# Substitutions in an antibody Fv against a DUF3263 protein

The target was a DUF3263 domain-containing protein from Streptomycetaceae.

Target sequence (residues written without a prefix): MTAAAPDPDAPDPDASAPDALDSGASDPGASAPDAALSDQERAVLAVERQSWPGPGAKERAIRERLGMSPVRYFQLLNALLDDRRALEEDPVTVNRLRRVREARRDRR

Starting Fv (heavy chain H: and light chain L:, each numbered sequentially): VH: QVQLVQSGAEVKKPGASVKVSCKASGYTFTFHLIHWVRQAPGQGLEWMGYIDPDDGHTKYNEKFKGKATMTSDTSASTAYMELSSLRSDDTAVYYCARFSVSSYSGLAYWGQGTTVTVSS VL: DIVMTQSPSTLSASVGDRVTITCKASQSVLSWFAWYQQKPGKAPKLLISDASKLLSGVPSRFSGSGSGTEFTLTISSLQPDDFATYFCQQIGKMPLTFGQGTKLEIK

All structures and effects on binding below were computed, with a prediction model judging each interface, and none was measured.

## Variant 1: H:H32V/H:L33D/H:Y104M

H:H32V/H:L33D/H:Y104M ranked far lower than the starting design, which remained the reference. H:L33 had rested against R63 and G67, H:Y104 against A43, and H:H32 had made only glancing contacts. The variant could not be placed reliably. Burying a charge at H:33 may have been costly, but that substitution was not isolated.

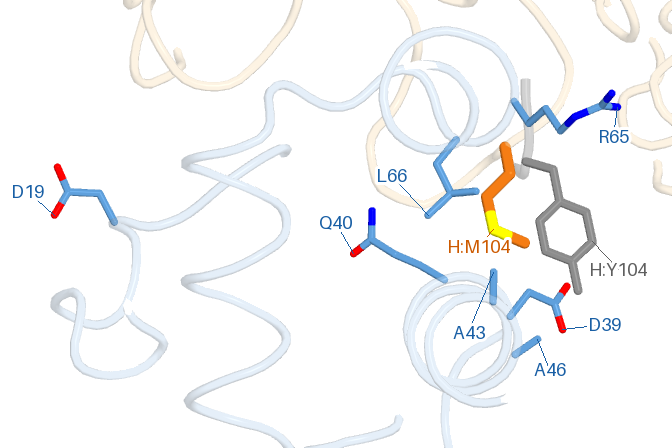
H:Y104M near Q40, A43 and L66, with the old side chain gray, the new one orange and target residues blue. Dashes in these pictures mark polar contacts in a single prediction; a bond that most other predictions lack is treated as absent in the text.

## Variant 2: H:L33K/H:Y50N/H:Y104Q

H:L33K/H:Y50N/H:Y104Q also ranked far lower and gave no trustworthy binding mode. In the reference, H:L33 and H:Y50 together covered R63, E64 and G67, while H:Y104 met A43. Trading leucine and aromatic rings for more polar groups probably undid that packing, and the lysine may have been repelled by R63.

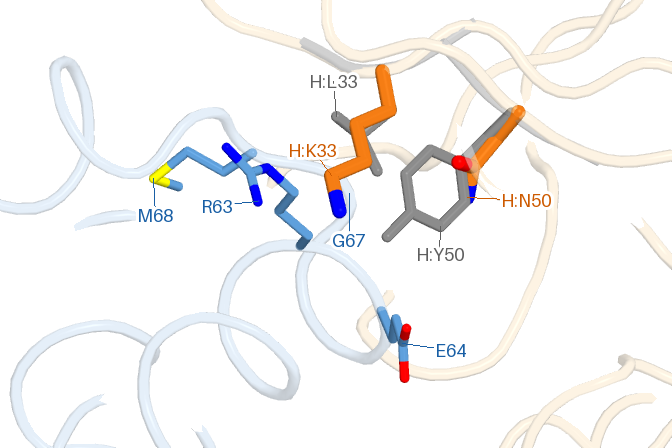
H:L33K/H:Y50N in an overlay with R63, E64, G67 and M68.

## Variant 3: H:D52P

With H:D52P alone, the design ranked far lower. The aspartate, in CDR-H2, had formed a salt bridge with R63 and lain against S69. No dependable complex emerged with proline, which cannot pair with a charge and may also have distorted the loop.

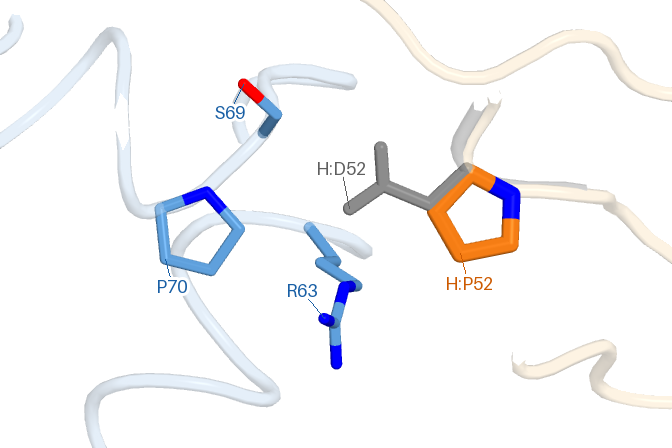
H:D52P in an overlay with R63, S69 and P70.

## Variant 4: H:H57Y/L:W32R

H:H57Y/L:W32R ranked higher and became the reference. H:Y57 leaned on R63 as the histidine had. In CDR-L1, L:R32 kept tryptophan's contact with R65 and added a hydrogen bond to its backbone as the pose shifted.

Arginine's long chain can pack while its tip donates hydrogen bonds, which may explain why it was tolerated beside another arginine. Either substitution could have supplied the gain.

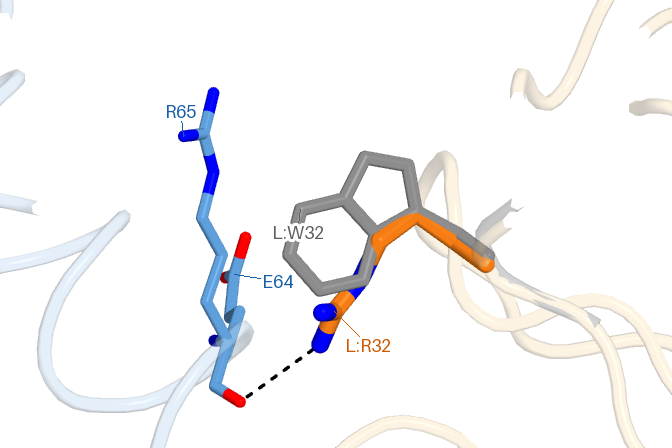
L:W32R in an overlay with E64 and R65.

## Variant 5: H:F31Y/H:V101T/H:Y104S

Adding H:F31Y/H:V101T/H:Y104S gave a higher-ranking design, and all three were carried forward. In CDR-H1, H:Y31 retained the backbone hydrogen bond with S69 and the contact with R72, and gained a hydrogen bond to Q75. In CDR-H3, H:V101 had touched Q40, whereas H:T101 hydrogen-bonded to D14 in an altered pose. H:S104 gave up most of the tyrosine's contact with A43 and L66.

The new hydroxyls at H:31 and H:101 plausibly suited their polar surroundings, although their contributions could not be separated.

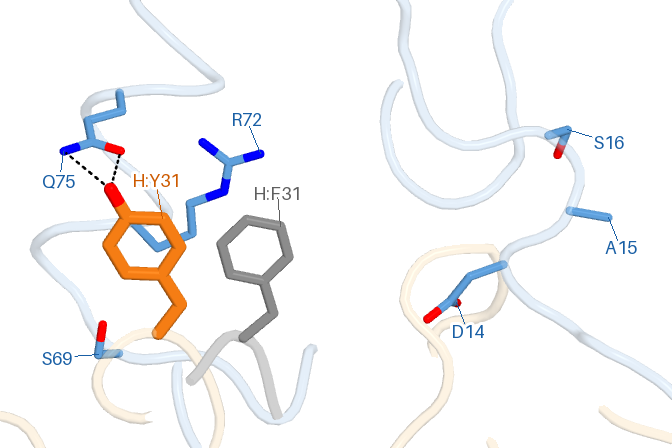
H:F31Y near S69, R72 and Q75.

## Variant 6: H:T101M

H:T101M ranked lower and was dropped. The methionine settled against D22 and Q40, with a backbone hydrogen bond to Q40. The rearranged complex lost the bonds to D14 from both H:T101 and H:Y109. A small hydroxyl donor seemed to suit this aspartate-rich region better than a long nonpolar chain.

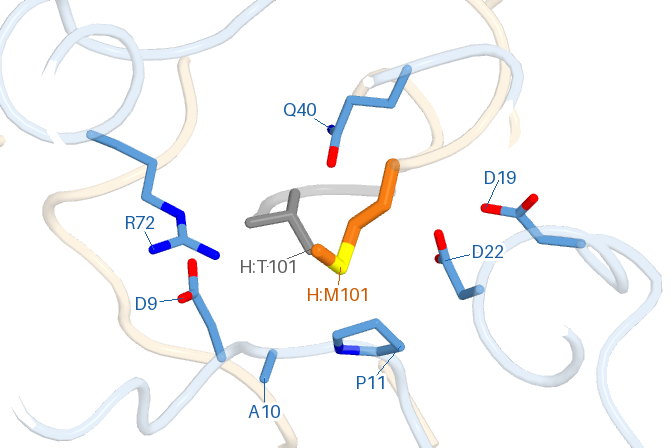
H:T101M with D19, D22 and Q40 among the surrounding residues.

## Variant 7: H:H32N

The design carrying H:H32N ranked lower than the reference. Histidine and asparagine both only grazed G67 and M68, and the shifted pose even gained a salt bridge between H:R98 and D19. The contacts did not explain the drop.

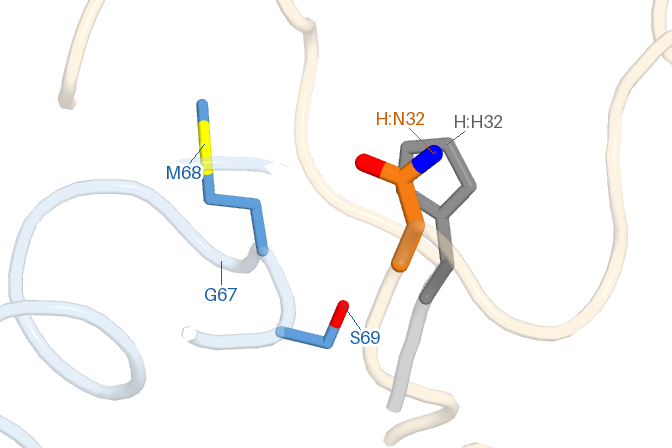
H:H32N beside G67, M68 and S69.

## Variant 8: H:S102E

H:S102E ranked about level with the reference and was not kept. The CDR-H3 serine had hydrogen-bonded to the P13 backbone and, through its own backbone, to D14. Glutamate merely brushed D39, and H:Y109 lost its D14 bond as the pose changed. These contacts with the target's N-terminal stretch therefore looked dispensable, which cautions against explaining variant 6 by D14 alone.

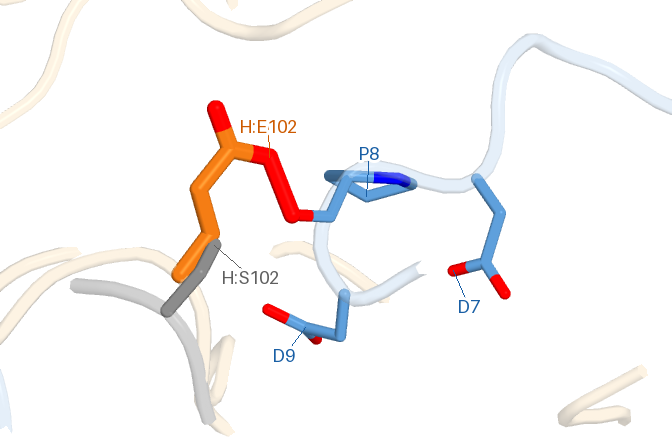
H:S102E in an overlay with D7, P8 and D9.

## Variant 9: H:L33I

H:L33I ranked higher and took over as the reference. Isoleucine preserved the contacts with R63 and G67, including the backbone hydrogen bond with G67, and also reached M68. Branching closer to the backbone probably fitted this spot more snugly at the same side-chain size. The pose moved too, leaving H:T101 hydrogen-bonded to D22.

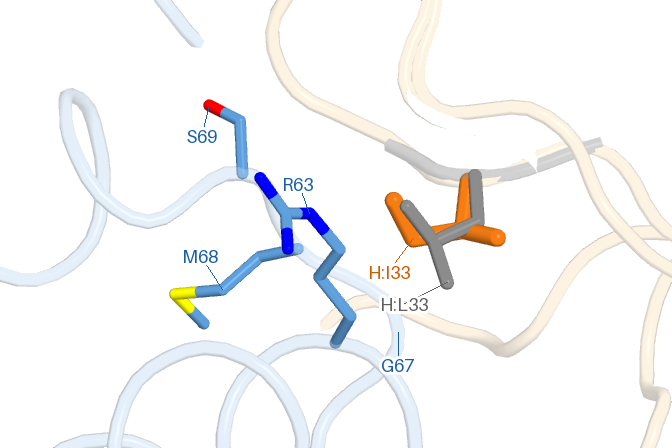
H:L33I in an overlay with R63, G67, M68 and S69.

## Variant 10: H:T28D

H:T28D left the ranking essentially unchanged, so threonine stayed. The pose shifted, but neither residue at this CDR-H1 position made a lasting contact with the target. The added charge apparently had no partner.

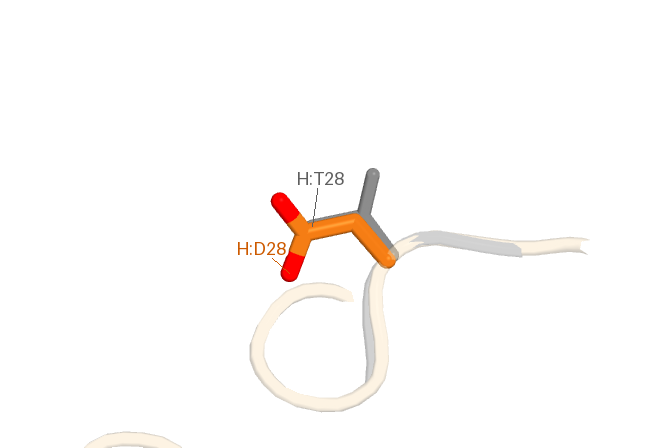
H:T28D in an overlay, with no target residue close enough to draw.

## Variant 11: H:Y31F/H:I33L/H:T101V

H:Y31F/H:I33L/H:T101V, which restored three starting residues, ranked lower. The backbone bonds with S69 and G67 survived a change in pose, but H:F31 lost the hydrogen bond to Q75 and H:L33 lost M68. H:V101 made a backbone bond to Q40 in place of threonine's bond to D22. This supported the two hydroxyls and the isoleucine as a group, without showing which mattered most.

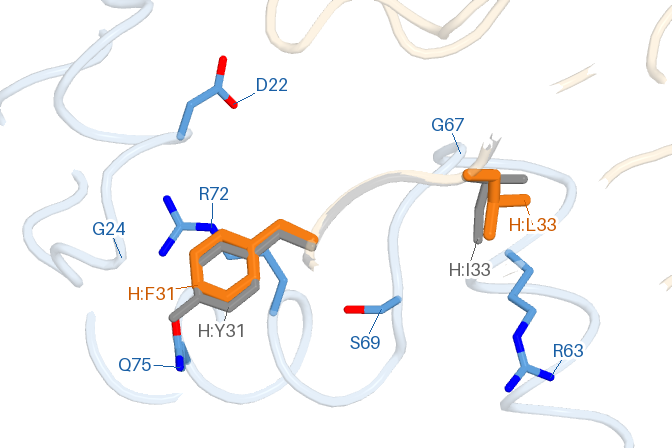
H:Y31F/H:I33L in an overlay with R63, G67, S69, R72 and Q75.

## Variant 12: H:F99L

H:F99L ranked about the same, and the reference stood. In CDR-H3, phenylalanine had covered L66 and G67, while leucine reached only G67 in an adjusted pose. A smaller hydrophobic side chain seemed sufficient here.

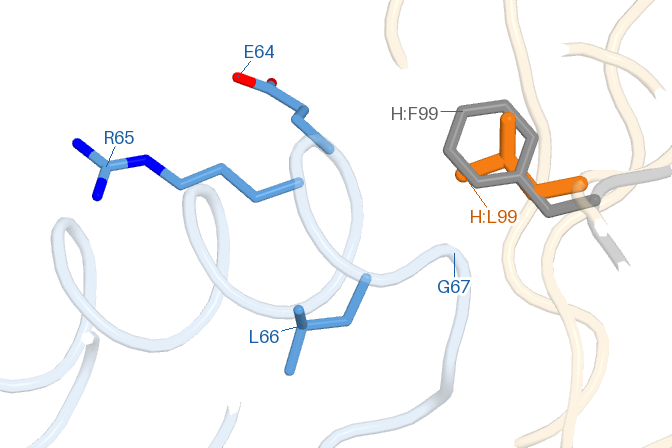
H:F99L in an overlay with E64, R65, L66 and G67.

## Variant 13: H:Y31N/H:Y109A/L:S56A

Together, H:Y31N/H:Y109A/L:S56A ranked lower. H:N31 still engaged S69 and R72 but no longer bonded to Q75, presumably because asparagine was too short. The alanines lost the faint contacts of H:Y109 with L21 and D22 and of L:S56 with D19 and A20. Losing Q75 echoed variant 11, though the other substitutions and the altered pose could have contributed.

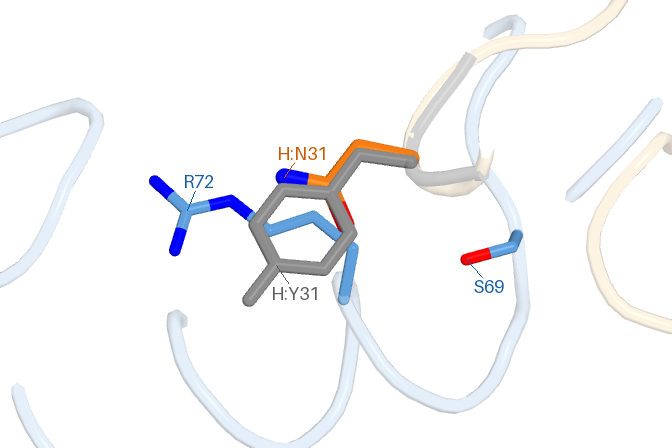
H:Y31N in an overlay with S69 and R72.

## Variant 14: H:Y31N/H:F99E/H:T101I

H:Y31N/H:F99E/H:T101I ranked far lower, and its placement on the target was too uncertain to read contacts from. It removed the side chains that had bonded to Q75 and D22 and put a carboxylate where H:F99 had covered L66 and G67. A charge on that nonpolar patch was one plausible cause among the three.

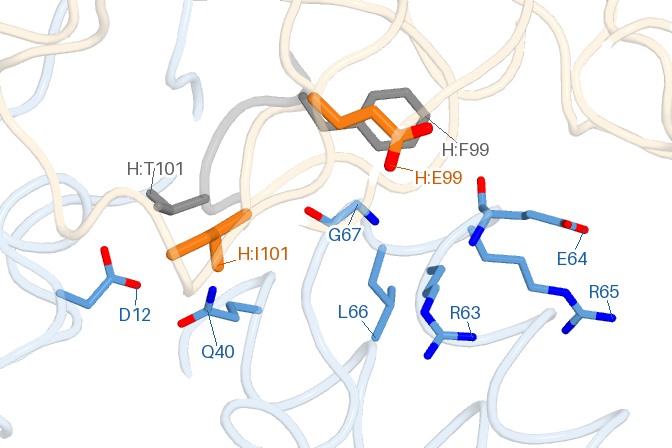
H:F99E/H:T101I in an overlay with Q40, R65, L66 and G67.

## Variant 15: H:D52A/H:R98K/L:I91R

The combination H:D52A/H:R98K/L:I91R ranked far below the reference. H:A52 lost the R63 salt bridge and the S69 contact, and scarcely reached R63 at all. Neither residue at H:98 held a steady target contact. L:I91 had skimmed E64, whereas L:R91 bonded to the R65 backbone in the shifted pose. Read alongside variant 3, this suggested that the new bond could not make up for losing H:D52.

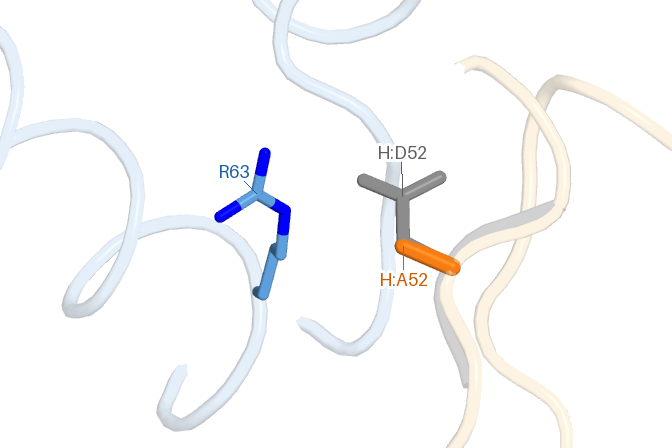
H:D52A in an overlay with R63.

## Variant 16: L:L55Q

L:L55Q ranked on a par with the reference and was not adopted. The CDR-L2 leucine had only just reached S23, and glutamine made no consistent contact once the pose shifted. This peripheral position appeared to contribute little.

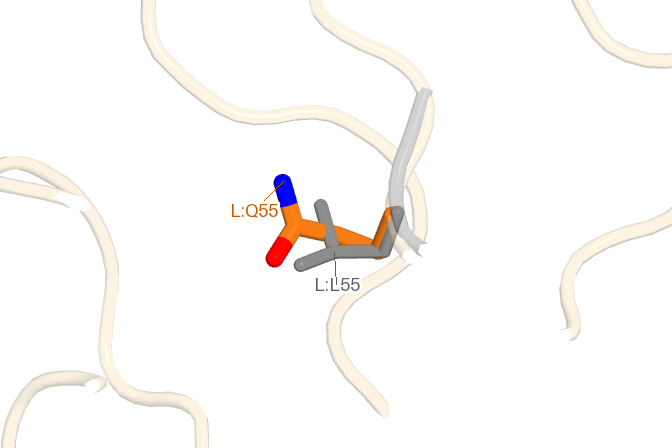
L:L55Q in an overlay, with no target residue near enough to show.

## Variant 17: H:H32F/H:F99N/L:R32W

H:H32F/H:F99N/L:R32W ranked lower and was discarded. Like histidine, H:F32 made only marginal contacts around G67 and M68. H:N99 kept G67 but lost L66, and L:W32 stayed against R65 without arginine's like charge. The pose moved, and H:I33 lost M68.

Leucine at H:99 had given up L66 at no evident cost, so asparagine's polarity or the disturbed fit at H:I33 seemed likelier explanations, though neither was isolated.

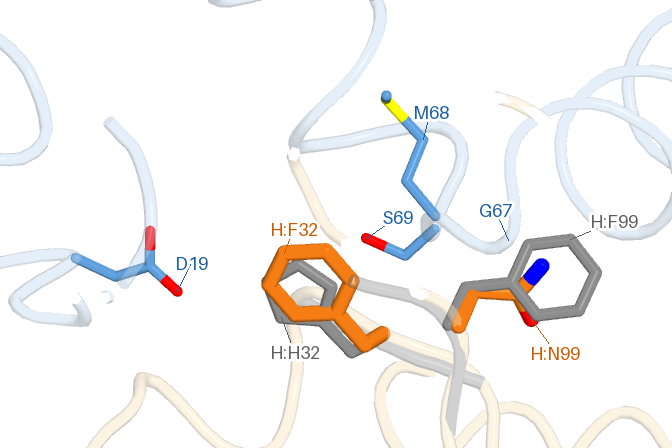
H:H32F/H:F99N in an overlay with D19, G67, M68 and S69.

## The final design

Variant 9 was the best overall, carrying H:F31Y/H:L33I/H:H57Y/H:V101T/H:Y104S/L:W32R. It ranked far higher than the start, with moderate confidence in its predicted interface.

Final sequence: VH: QVQLVQSGAEVKKPGASVKVSCKASGYTFTYHIIHWVRQAPGQGLEWMGYIDPDDGYTKYNEKFKGKATMTSDTSASTAYMELSSLRSDDTAVYYCARFSTSSSSGLAYWGQGTTVTVSS VL: DIVMTQSPSTLSASVGDRVTITCKASQSVLSRFAWYQQKPGKAPKLLISDASKLLSGVPSRFSGSGSGTEFTLTISSLQPDDFATYFCQQIGKMPLTFGQGTKLEIK

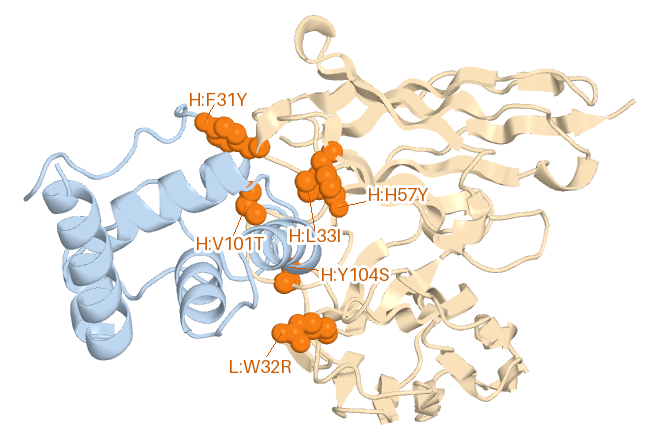
The whole final complex, with the target pale blue, the binder pale orange and the side chains that differ from the start as orange spheres.

## What this target wants from a binder

The predictions favored a heavy-chain grip on the target from R63 to Q75. R63 was held by salt bridges from H:D52 and H:D55 and flanked by the rings of H:Y50 and H:Y57, while the CDR-H1 backbone bonded to G67 and S69. Around that core, they preferred isoleucine at H:33 to reach M68, tyrosine at H:31 to reach Q75, and a hydrophobic residue, phenylalanine or leucine, at H:99.

At H:101 they favored a small hydrogen-bond donor, although its aspartate partner varied with the pose. H:Y57 and L:R32 improved the ranking as a pair, so neither earned individual credit.

The predictions argued against replacing H:D52, putting methionine at H:101, or changing H:H32 despite its sparse contacts. Charges at H:33 or H:99 also looked worth avoiding, though they appeared only in combinations. The substitutions tried at H:28, H:102 and L:55 made little difference to predicted binding.